# Design review: a minibinder against an OmpH family outer membrane protein

Target, an OmpH family protein or one domain of it: MSTNLDYLNPNLLPLEDKVNAYLAAEKDLQRAQVEAVNLSSEQIQEAAAAQQFEQRSATGSFPQHAEEVQQKLQNLHEDITRLRQEIIQLLPVRDEWVKVNLGYGPSRVGAFQVAGSAGDYELRVIQ

Starting binder, 63 residues: NELKEYLKNFLNEIKKPLEFMEWLMKFSEGYSGYEYFSEKVKKQYEKYKKIYEIYKKIYEALQ

Predicted structure:
């Protein structure tokens, strides 16, 4: 019983590396989105608590922090977009699942035609 | 009038956070698999937007 050796097709190694990088970038995006929500919520809660009359400089610091998180989100979006295109280009087939080893059991990746848009493909990953 | 000044300051202080939440909702809509997160942000935005509109009406009534 050595199905794991059949699992490691050498032609799939670049695909697996890109899928792992894509999934890591999506996790980073999720964390940054939580950071963005927390930043906004904390500012509103501070304003509601009337702590503003105690010389809080909230307006000056919030716009700078929001801009920093916005830039992080945009950079991650660009990285994820590039990785999606690279994965779609590496995939050997269209409209089919390709089995990959991501260390989590039977994971699959595929490029599937967008409904009503011939020639356009979207990436799907199942872990 | 302390209430009037509190409301003015509150409305001024949350305008930018609300605008940022609007941007964040737009940004998040492009990612399938983040529908739950985008809905969570929408729920929080609607909550604070309602509070903003209520306080704005009260503030205008104090003019």
């Amino acid at each position: 019983m050595s199905t794991n050796l059949d699992y490691l097709n050498p032609n799939l190694l670049p695909l697996e590396d890109k899928v792992n990088a894509y999934l890591a970038a999506e996790k980073d995006l999720q964390r940054a989105q939580v950071e963005a929500v927390n930043l906004s919520s904390e500012q509103i809660q501070e304003a509601a608590a009337a702590q503003q009359f105690e010389q809080r400089s909230a307006t000056g610091s919030f716009p700078q922090h929001a801009e920093e998180v916005q830039q992080k989100l945009q950079n991650l979006h660009e990285d994820i977009t590039r990785l999606r295109q690279e994965i779609i280009q590496l995939l050997p087939v269209r409209d089919e699942w390709v089995k990959v080893n991501l260390g989590y059991g039977p994971s699959r990746v595929g490029a599937f035609q967008v409904a009503g848009s011939a020639g356009d493909y979207e990436l799907r990953v199942i872990q | 009038n302390e209430l009037k000044e509190y409301l003015k300051n509150f409305l001024n202080e949350i305008k930018k956070p609300l605008e940022f939440m609007e941007w964040l909702m737009k940004f998040s809509e492009g990612y399938s698999g983040y529908e739950y997160f985008s809905e969570k942000v929408k729920k929080q935005y609607e909550k604070y937007k309602k509070i903003y509109e209520i306080y704005k009406k009260i503030y205008e009534a104090l003019q």

The site is mostly helical. One stretch of the target presents L29, Q33, A36, V37, S40, Q43, I44, A47 and A48, and another presents F62, A66, Q70, L73, Q74 and H77. The binder lays its first helix along this surface, from Y6 to S28, with support from Y31 in the loop and Y34, F37 and Y48 in the second helix.

All structures and binding effects here are predictions, not experimental findings. Each variant is built on and compared with the reference, the best design so far, which is initially the starting binder. Below, residues belong to the binder unless marked as the target's.

## 1. Positions 24 and 28

The changes are L to M at position 24 and S to K at position 28. L24 rests on target A36 and V37, and S28 hydrogen-bonds to target Q33. With both, the binder is predicted to bind less avidly, so the reference stands. M24 keeps only target A36, and K28 merely grazes target H77. Either the reduced packing or the lost hydrogen bond could be responsible.

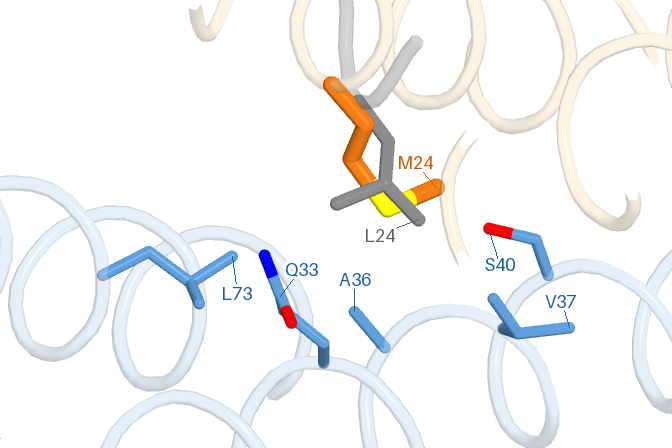
L (gray) to M (orange) at position 24, with target residues including A36 and V37 in blue. These views use one predicted model apiece and draw its polar contacts as dashes; the text goes by what most predictions agree on, which may be fewer bonds.

## 2. Positions 17 and 31

This variant changes P to I at position 17 and Y to H at position 31. P17 sits among target S40, Q43, I44 and F62, while Y31 touches target L29 and hydrogen-bonds to target H77. When these go in, predicted affinity falls. I17 keeps the same neighbors, but H31 loses target L29, and E13 loses its bond to target Q43. A branched side chain may crowd position 17.

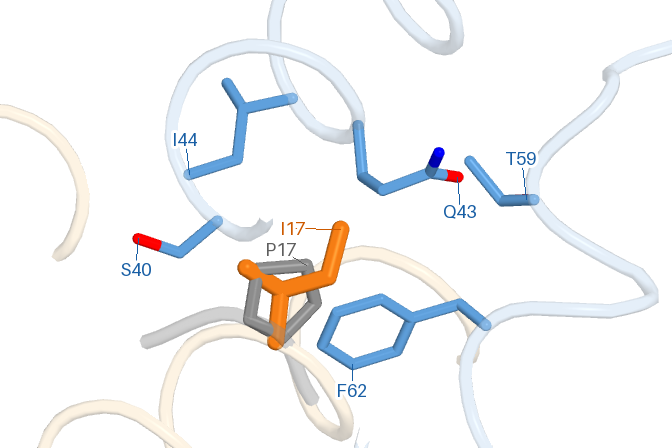
P to I at position 17, near target S40, Q43, I44 and F62.

## 3. Positions 13 and 37

The changes are E to L at position 13 and F to S at position 37. E13 hydrogen-bonds to target Q43 and touches target A47; F37 covers target Q33, V34 and V37. Following these changes, the binder is expected to bind less tightly. L13 keeps only target A47, and S37 has no stable contact. Losing a polar partner and a broad nonpolar surface may both matter.

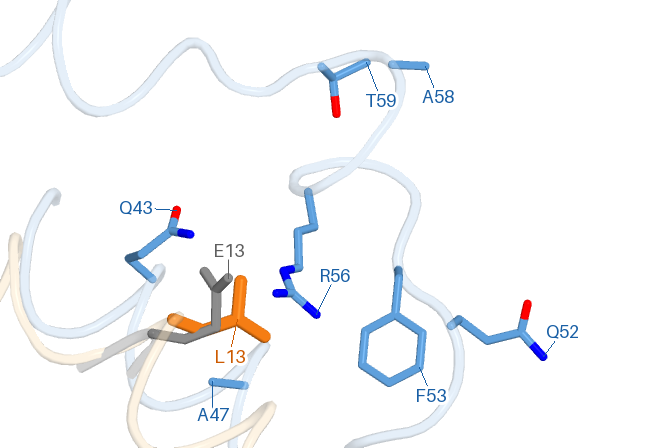
E to L at position 13, near target Q43, A47 and R56.

## 4. Positions 6 and 20

Y to M at position 6 comes with F to E at position 20. Y6 bonds to the backbone of target A48 and touches target A50; F20 lies against target A36, F62 and A66. Predicted binding is severely impaired. M6 shifts to target Q51, and E20 trades the ring's packing for a hydrogen bond to target S40. That probably repays little of the cost of placing a charge among nonpolar residues.

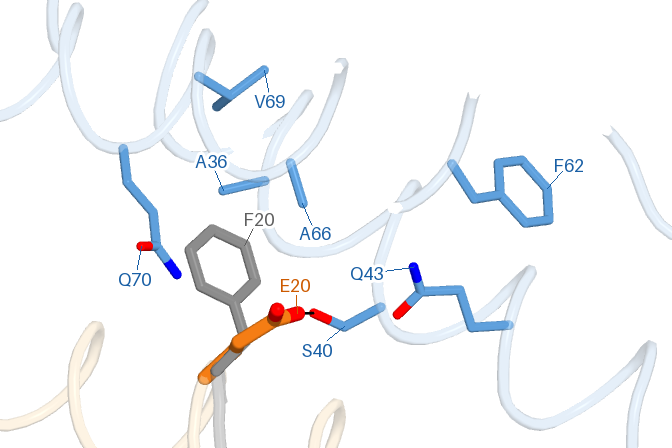
F to E at position 20, near target A36, S40, F62 and A66.

## 5. Positions 37 and 48

The second helix takes F to Y at position 37 and Y to F at position 48. F37 touches target Q33, V34 and V37, and Y48 touches target I44. With this pair, the modelled binder holds on less avidly. F48 adds target S41, while Y37 meets only target Q30. The added hydroxyl may draw that ring away from the valines.

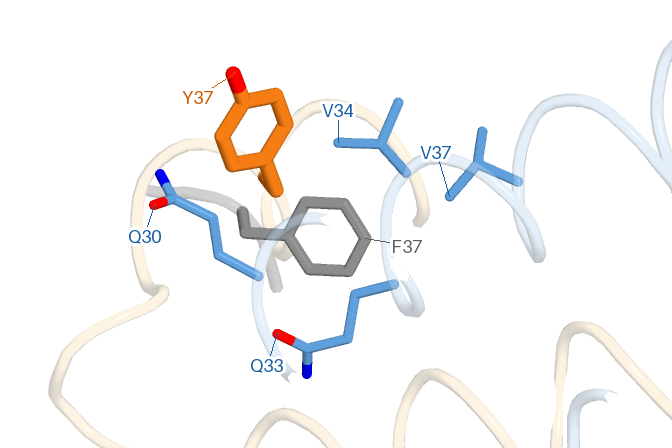
F to Y at position 37, near target Q30, Q33, V34 and V37.

## 6. Positions 6 and 27

The changes are Y to F at position 6 and F to Q at position 27. Y6 engages target A48 and A50, and F27 spans target L29, L73, Q74 and H77. When both go in, computed affinity falls sharply. F6 loses its hydrogen bond and moves to target Q51, while Q27 retains only target H77. A polar amide probably covers the target's leucines poorly.

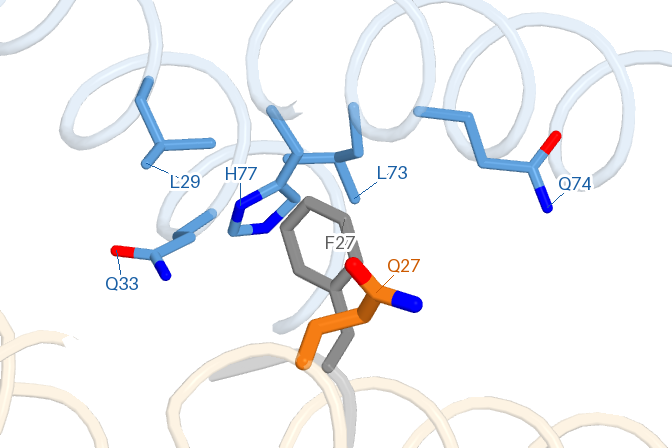
F to Q at position 27, near target L29, L73 and H77.

## 7. Positions 10 and 27

This variant has F to Y at position 10 and F to L at position 27. F10 lies on target A47 and A48, and F27 on target L29, L73, Q74 and H77. Following these changes, the binder is predicted to bind much less tightly. Y10 keeps its contacts, but L27 reaches only target L73, and Y6 loses its hydrogen bond. Position 27 may need a ring's breadth as well as hydrophobicity.

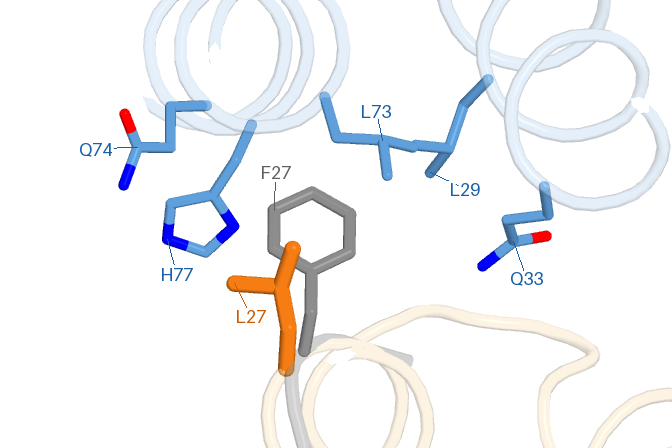
F to L at position 27, near target L73, Q74 and H77.

## 8. Positions 6 and 17

Y to F at position 6 comes with P to A at position 17. Y6 engages target A48 and A50, and P17 touches target S40, Q43, I44 and F62. Predicted binding is improved, and both changes enter the reference.

F6 meets target Q51, and A17 rests on target Q43 and I44. F20 gains target L39 and Q70, and E13 adds a backbone hydrogen bond to target Q43, although W23, F27 and S28 lose contacts. Alanine restores the backbone NH that proline lacks, and may let a more regular helix settle against the target. Neither change is tested alone.

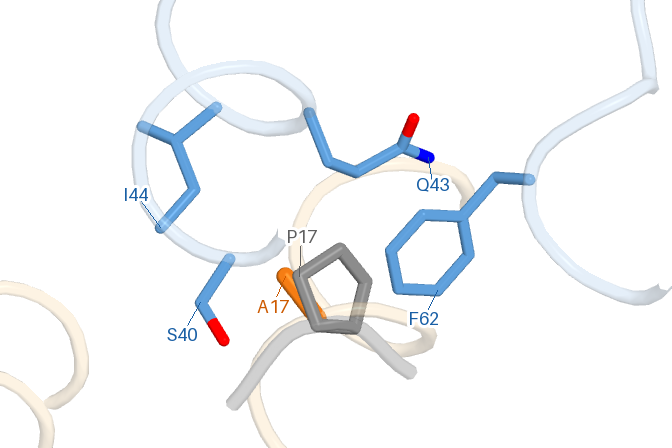
P to A at position 17, near target S40, Q43, I44 and F62.

## 9. Positions 17 and 27

The changes are A to I at position 17 and F to Q at position 27. A17 touches target Q43 and I44, and F27 touches target L73, Q74 and H77. With both, the binder is expected to bind far less avidly. The complex cannot be placed reliably, so contacts offer no explanation. The result does agree with variants 2 and 6, which introduce the same residues.

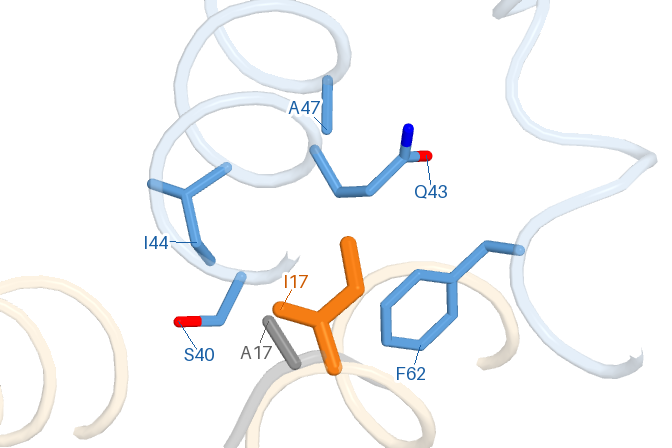
A to I at position 17, with target Q43, I44 and F62.

## 10. Positions 14 and 21

This variant changes I to Y at position 14 and M to Q at position 21. I14 leans on target I44, and M21 on target S40. When these go in, predicted affinity drops steeply. Both contacts persist, and Q21 adds a hydrogen bond to target S40, but F20 loses target L39 and V69. Extra bulk at position 14 may shift the helix and loosen that ring.

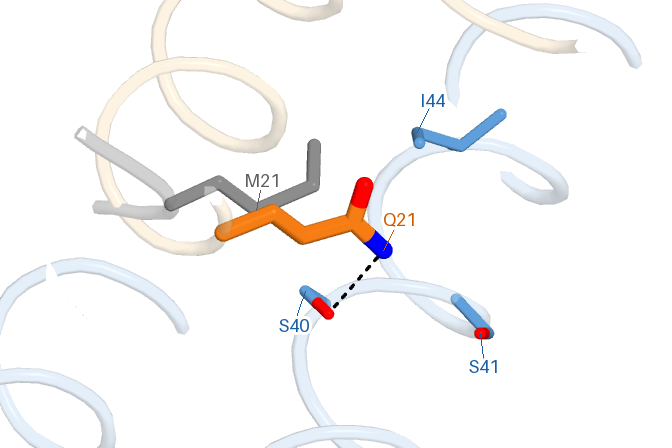
M to Q at position 21, near target S40, S41 and I44.

## 11. Positions 14 and 37

The changes are I to W at position 14 and F to N at position 37. I14 touches target I44, and F37 now covers target Q33, A36 and V37. Following these changes, the modelled binder holds much less tightly. W14 stays on target I44, N37 makes no lasting contact, and F20 again loses target L39 and V69. That repeated loss suggests crowding at position 14, perhaps compounded by the missing ring at 37.

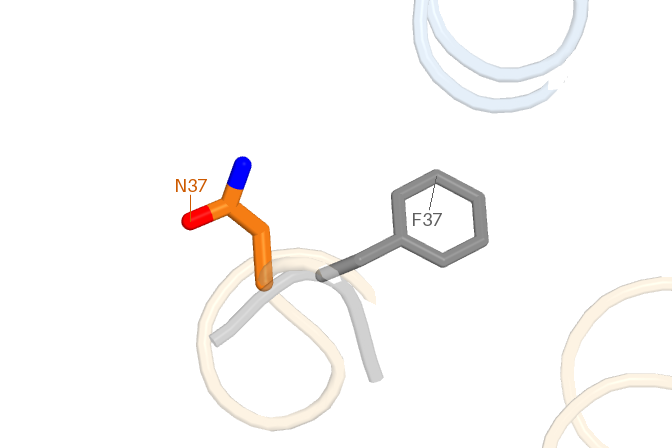
F to N at position 37, with the old binder overlaid on the new pose and no target residue close enough to draw.

## 12. Positions 14 and 16

I to A at position 14 comes with K to Q at position 16. I14 touches target I44, and K16 lies along target F62. Computed binding is improved, and both changes join the reference.

A14 only brushes target I44, which F10 now reaches. Q16 keeps target F62 and hydrogen-bonds to target Q43, while the E13 side chain exchanges its bond there for a salt bridge with target R56. The smaller residue may allow a closer fit, and the amide may free E13 for a charged partner, but their contributions cannot be separated.

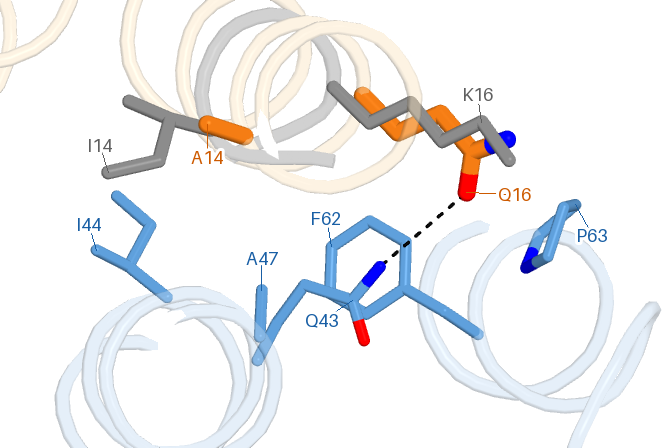
K to Q at position 16 and I to A at position 14, near target Q43, I44 and F62.

## 13. Positions 12 and 54

The changes are N to K at position 12 and I to A at position 54, one in each helix. Neither old residue stays in contact with the target. With both, the binder is predicted to bind about as before, and the reference is kept. The new side chains also stay clear of the interface, which probably explains the tolerance.

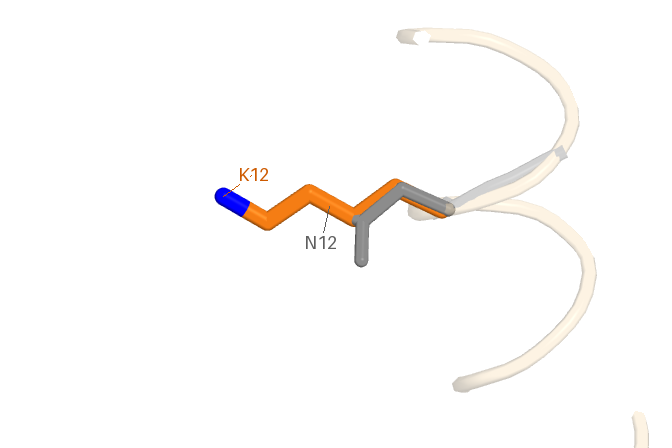
N to K at position 12, with no target residue close enough to draw.

## 14. Positions 2 and 23

This variant has E to Y at position 2 and W to Y at position 23. E2 has no regular target partner, while W23 lies across target Q70 and Q74. When these go in, modelled affinity falls sharply. Y2 remains unengaged, Y23 keeps only target Q70, and F27 also loses target Q74. Tryptophan's larger surface seems important at this end of the helix.

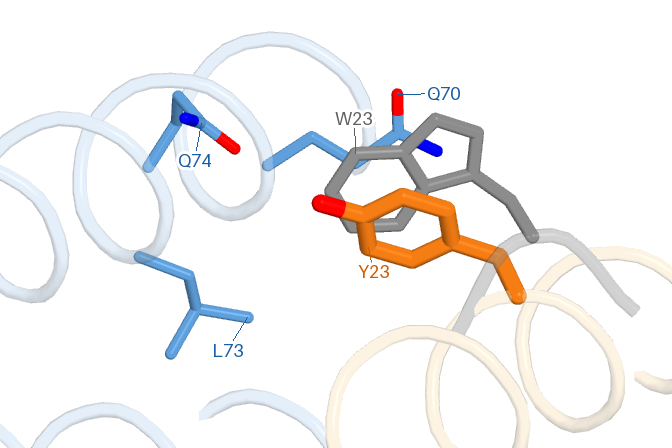
W to Y at position 23, near target Q70, L73 and Q74.

## 15. Positions 16 and 17

The changes are Q to P at position 16 and A to V at position 17. Q16 engages target Q43 and F62, and A17 touches target S40, Q43 and I44. Following these changes, the binder is expected to bind less tightly. P16 keeps target F62 but loses the hydrogen bond. V17 adds target F62, while E13 loses its backbone bond to target Q43. Both proline and valine may disturb the helix.

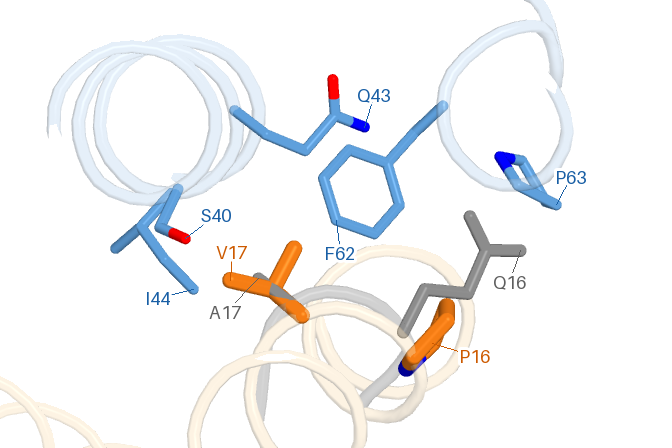
A to V at position 17 and Q to P at position 16, near target Q43 and F62.

## 16. Positions 20 and 23

F to Q at position 20 comes with W to L at position 23. F20 nestles among target A36, L39, S40, F62, A66, V69 and Q70, and W23 covers target Q70 and Q74. Predicted binding is greatly impaired. No dependable arrangement emerges, so the new contacts are unknown. Removing both aromatics plausibly strips away the core of the interface.

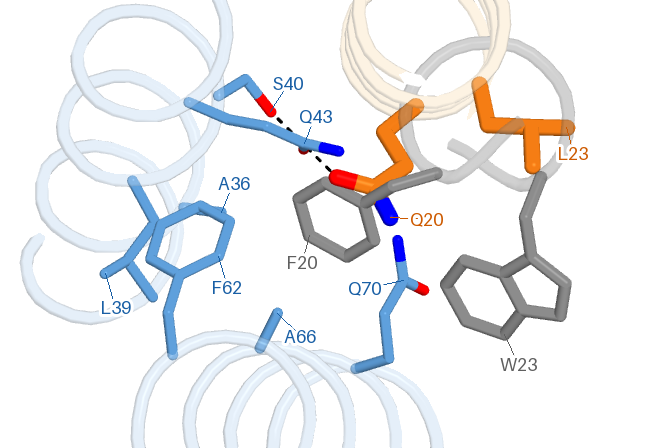
F to Q at position 20 and W to L at position 23, with target A36, F62 and Q70.

## 17. Positions 5 and 31

The changes are E to D at position 5 and Y to S at position 31. E5 lies outside the interface, and Y31 touches target H77 from the loop. With this pair, the binder is computed to bind much as before, so neither is adopted. Neither new residue holds a target contact. Y31 may be dispensable because Y34 also engages target H77.

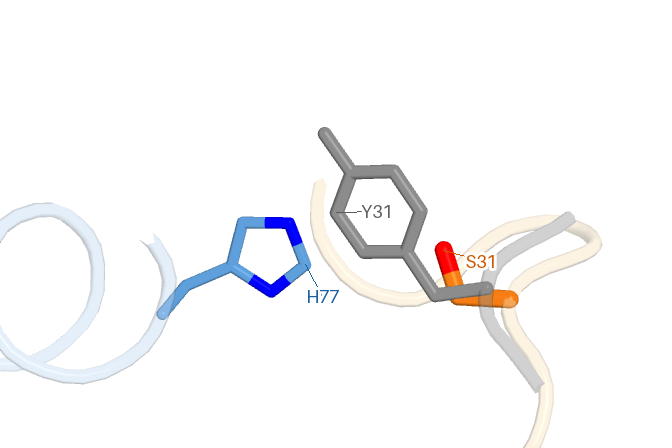
Y to S at position 31, with target H77.

## 18. Positions 17 and 37

This variant changes A to V at position 17 and F to M at position 37. A17 touches target S40, Q43 and I44, and F37 touches target Q33 and V37. When both go in, predicted affinity falls. V17 adds target F62, and M37 lies on target V34 and V37. As in variant 15, F10 loses target I44 and E13 loses its backbone bond, suggesting that valine props the helix away.

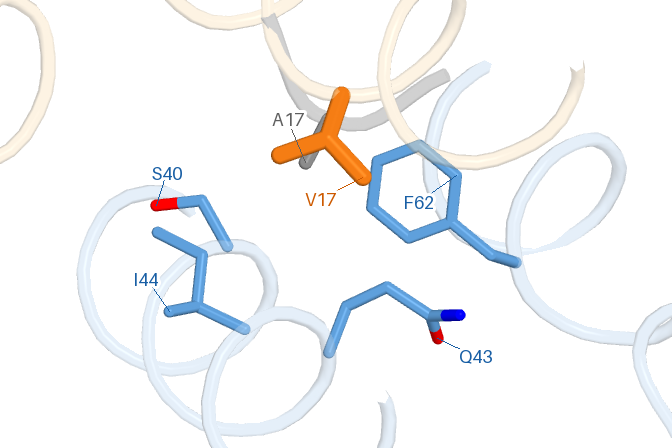
A to V at position 17, near target S40, Q43, I44 and F62.

## 19. Positions 6 and 20

The changes are F to L at position 6 and F to W at position 20. F6 touches target A48, and F20 fills the pocket around target L39, F62 and V69. Following these changes, the binder is predicted to bind less tightly. L6 moves to target Q51, while W20 keeps the pocket contacts and bonds to the backbone of target A36. However, F10 loses target I44, and Y48 loses its bond to target S41. Either change may shift the binder's seating.

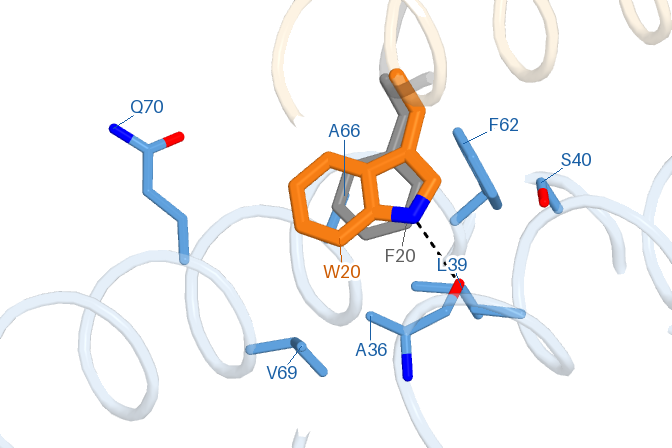
F to W at position 20, near target A36, L39, F62 and V69.

## The resulting design

The best design overall is variant 12: NELKEFLKNFLNEAKQALEFMEWLMKFSEGYSGYEYFSEKVKKQYEKYKKIYEIYKKIYEALQ

It carries F6, A14, Q16 and A17, and is predicted to bind far better than the starting binder, with a confidently modelled interface.

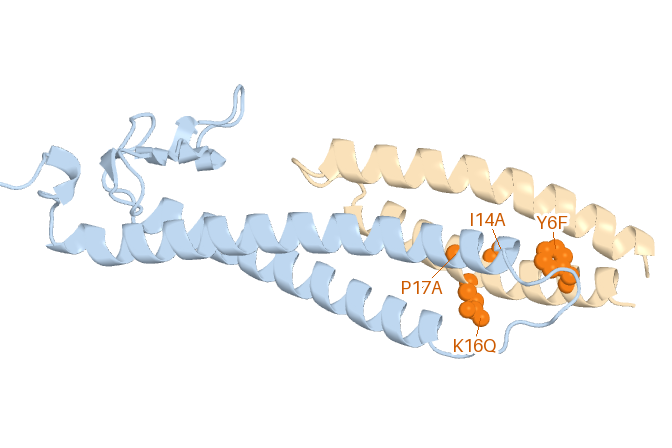
The final complex, with the target pale blue, the binder pale orange and the changed side chains as orange spheres.

## What this target wants

The predictions favor a helix that presents broad aromatic side chains: F20 in the pocket around target L39, F62 and V69, W23 over target Q70 and Q74, and F27 against target L73 and H77. F10 covers target I44, A47 and A48, and the second helix does best with F37 on target V37.

Where the first helix passes target I44, the predictions favor alanine at positions 14 and 17. Polar partners border this patch: Q16 with target Q43, E13 with target R56, Q44 with target S40, and Y48 with target S41. Positions 5, 12, 31 and 54 appear tolerant of the changes tried.

Because changes come in pairs, preferences at single positions remain inferences. Taken together, the predictions argue against large rings at 14, proline or branched residues at 17, polar replacements at 20, 27 or 37, and smaller side chains at 23 or 27.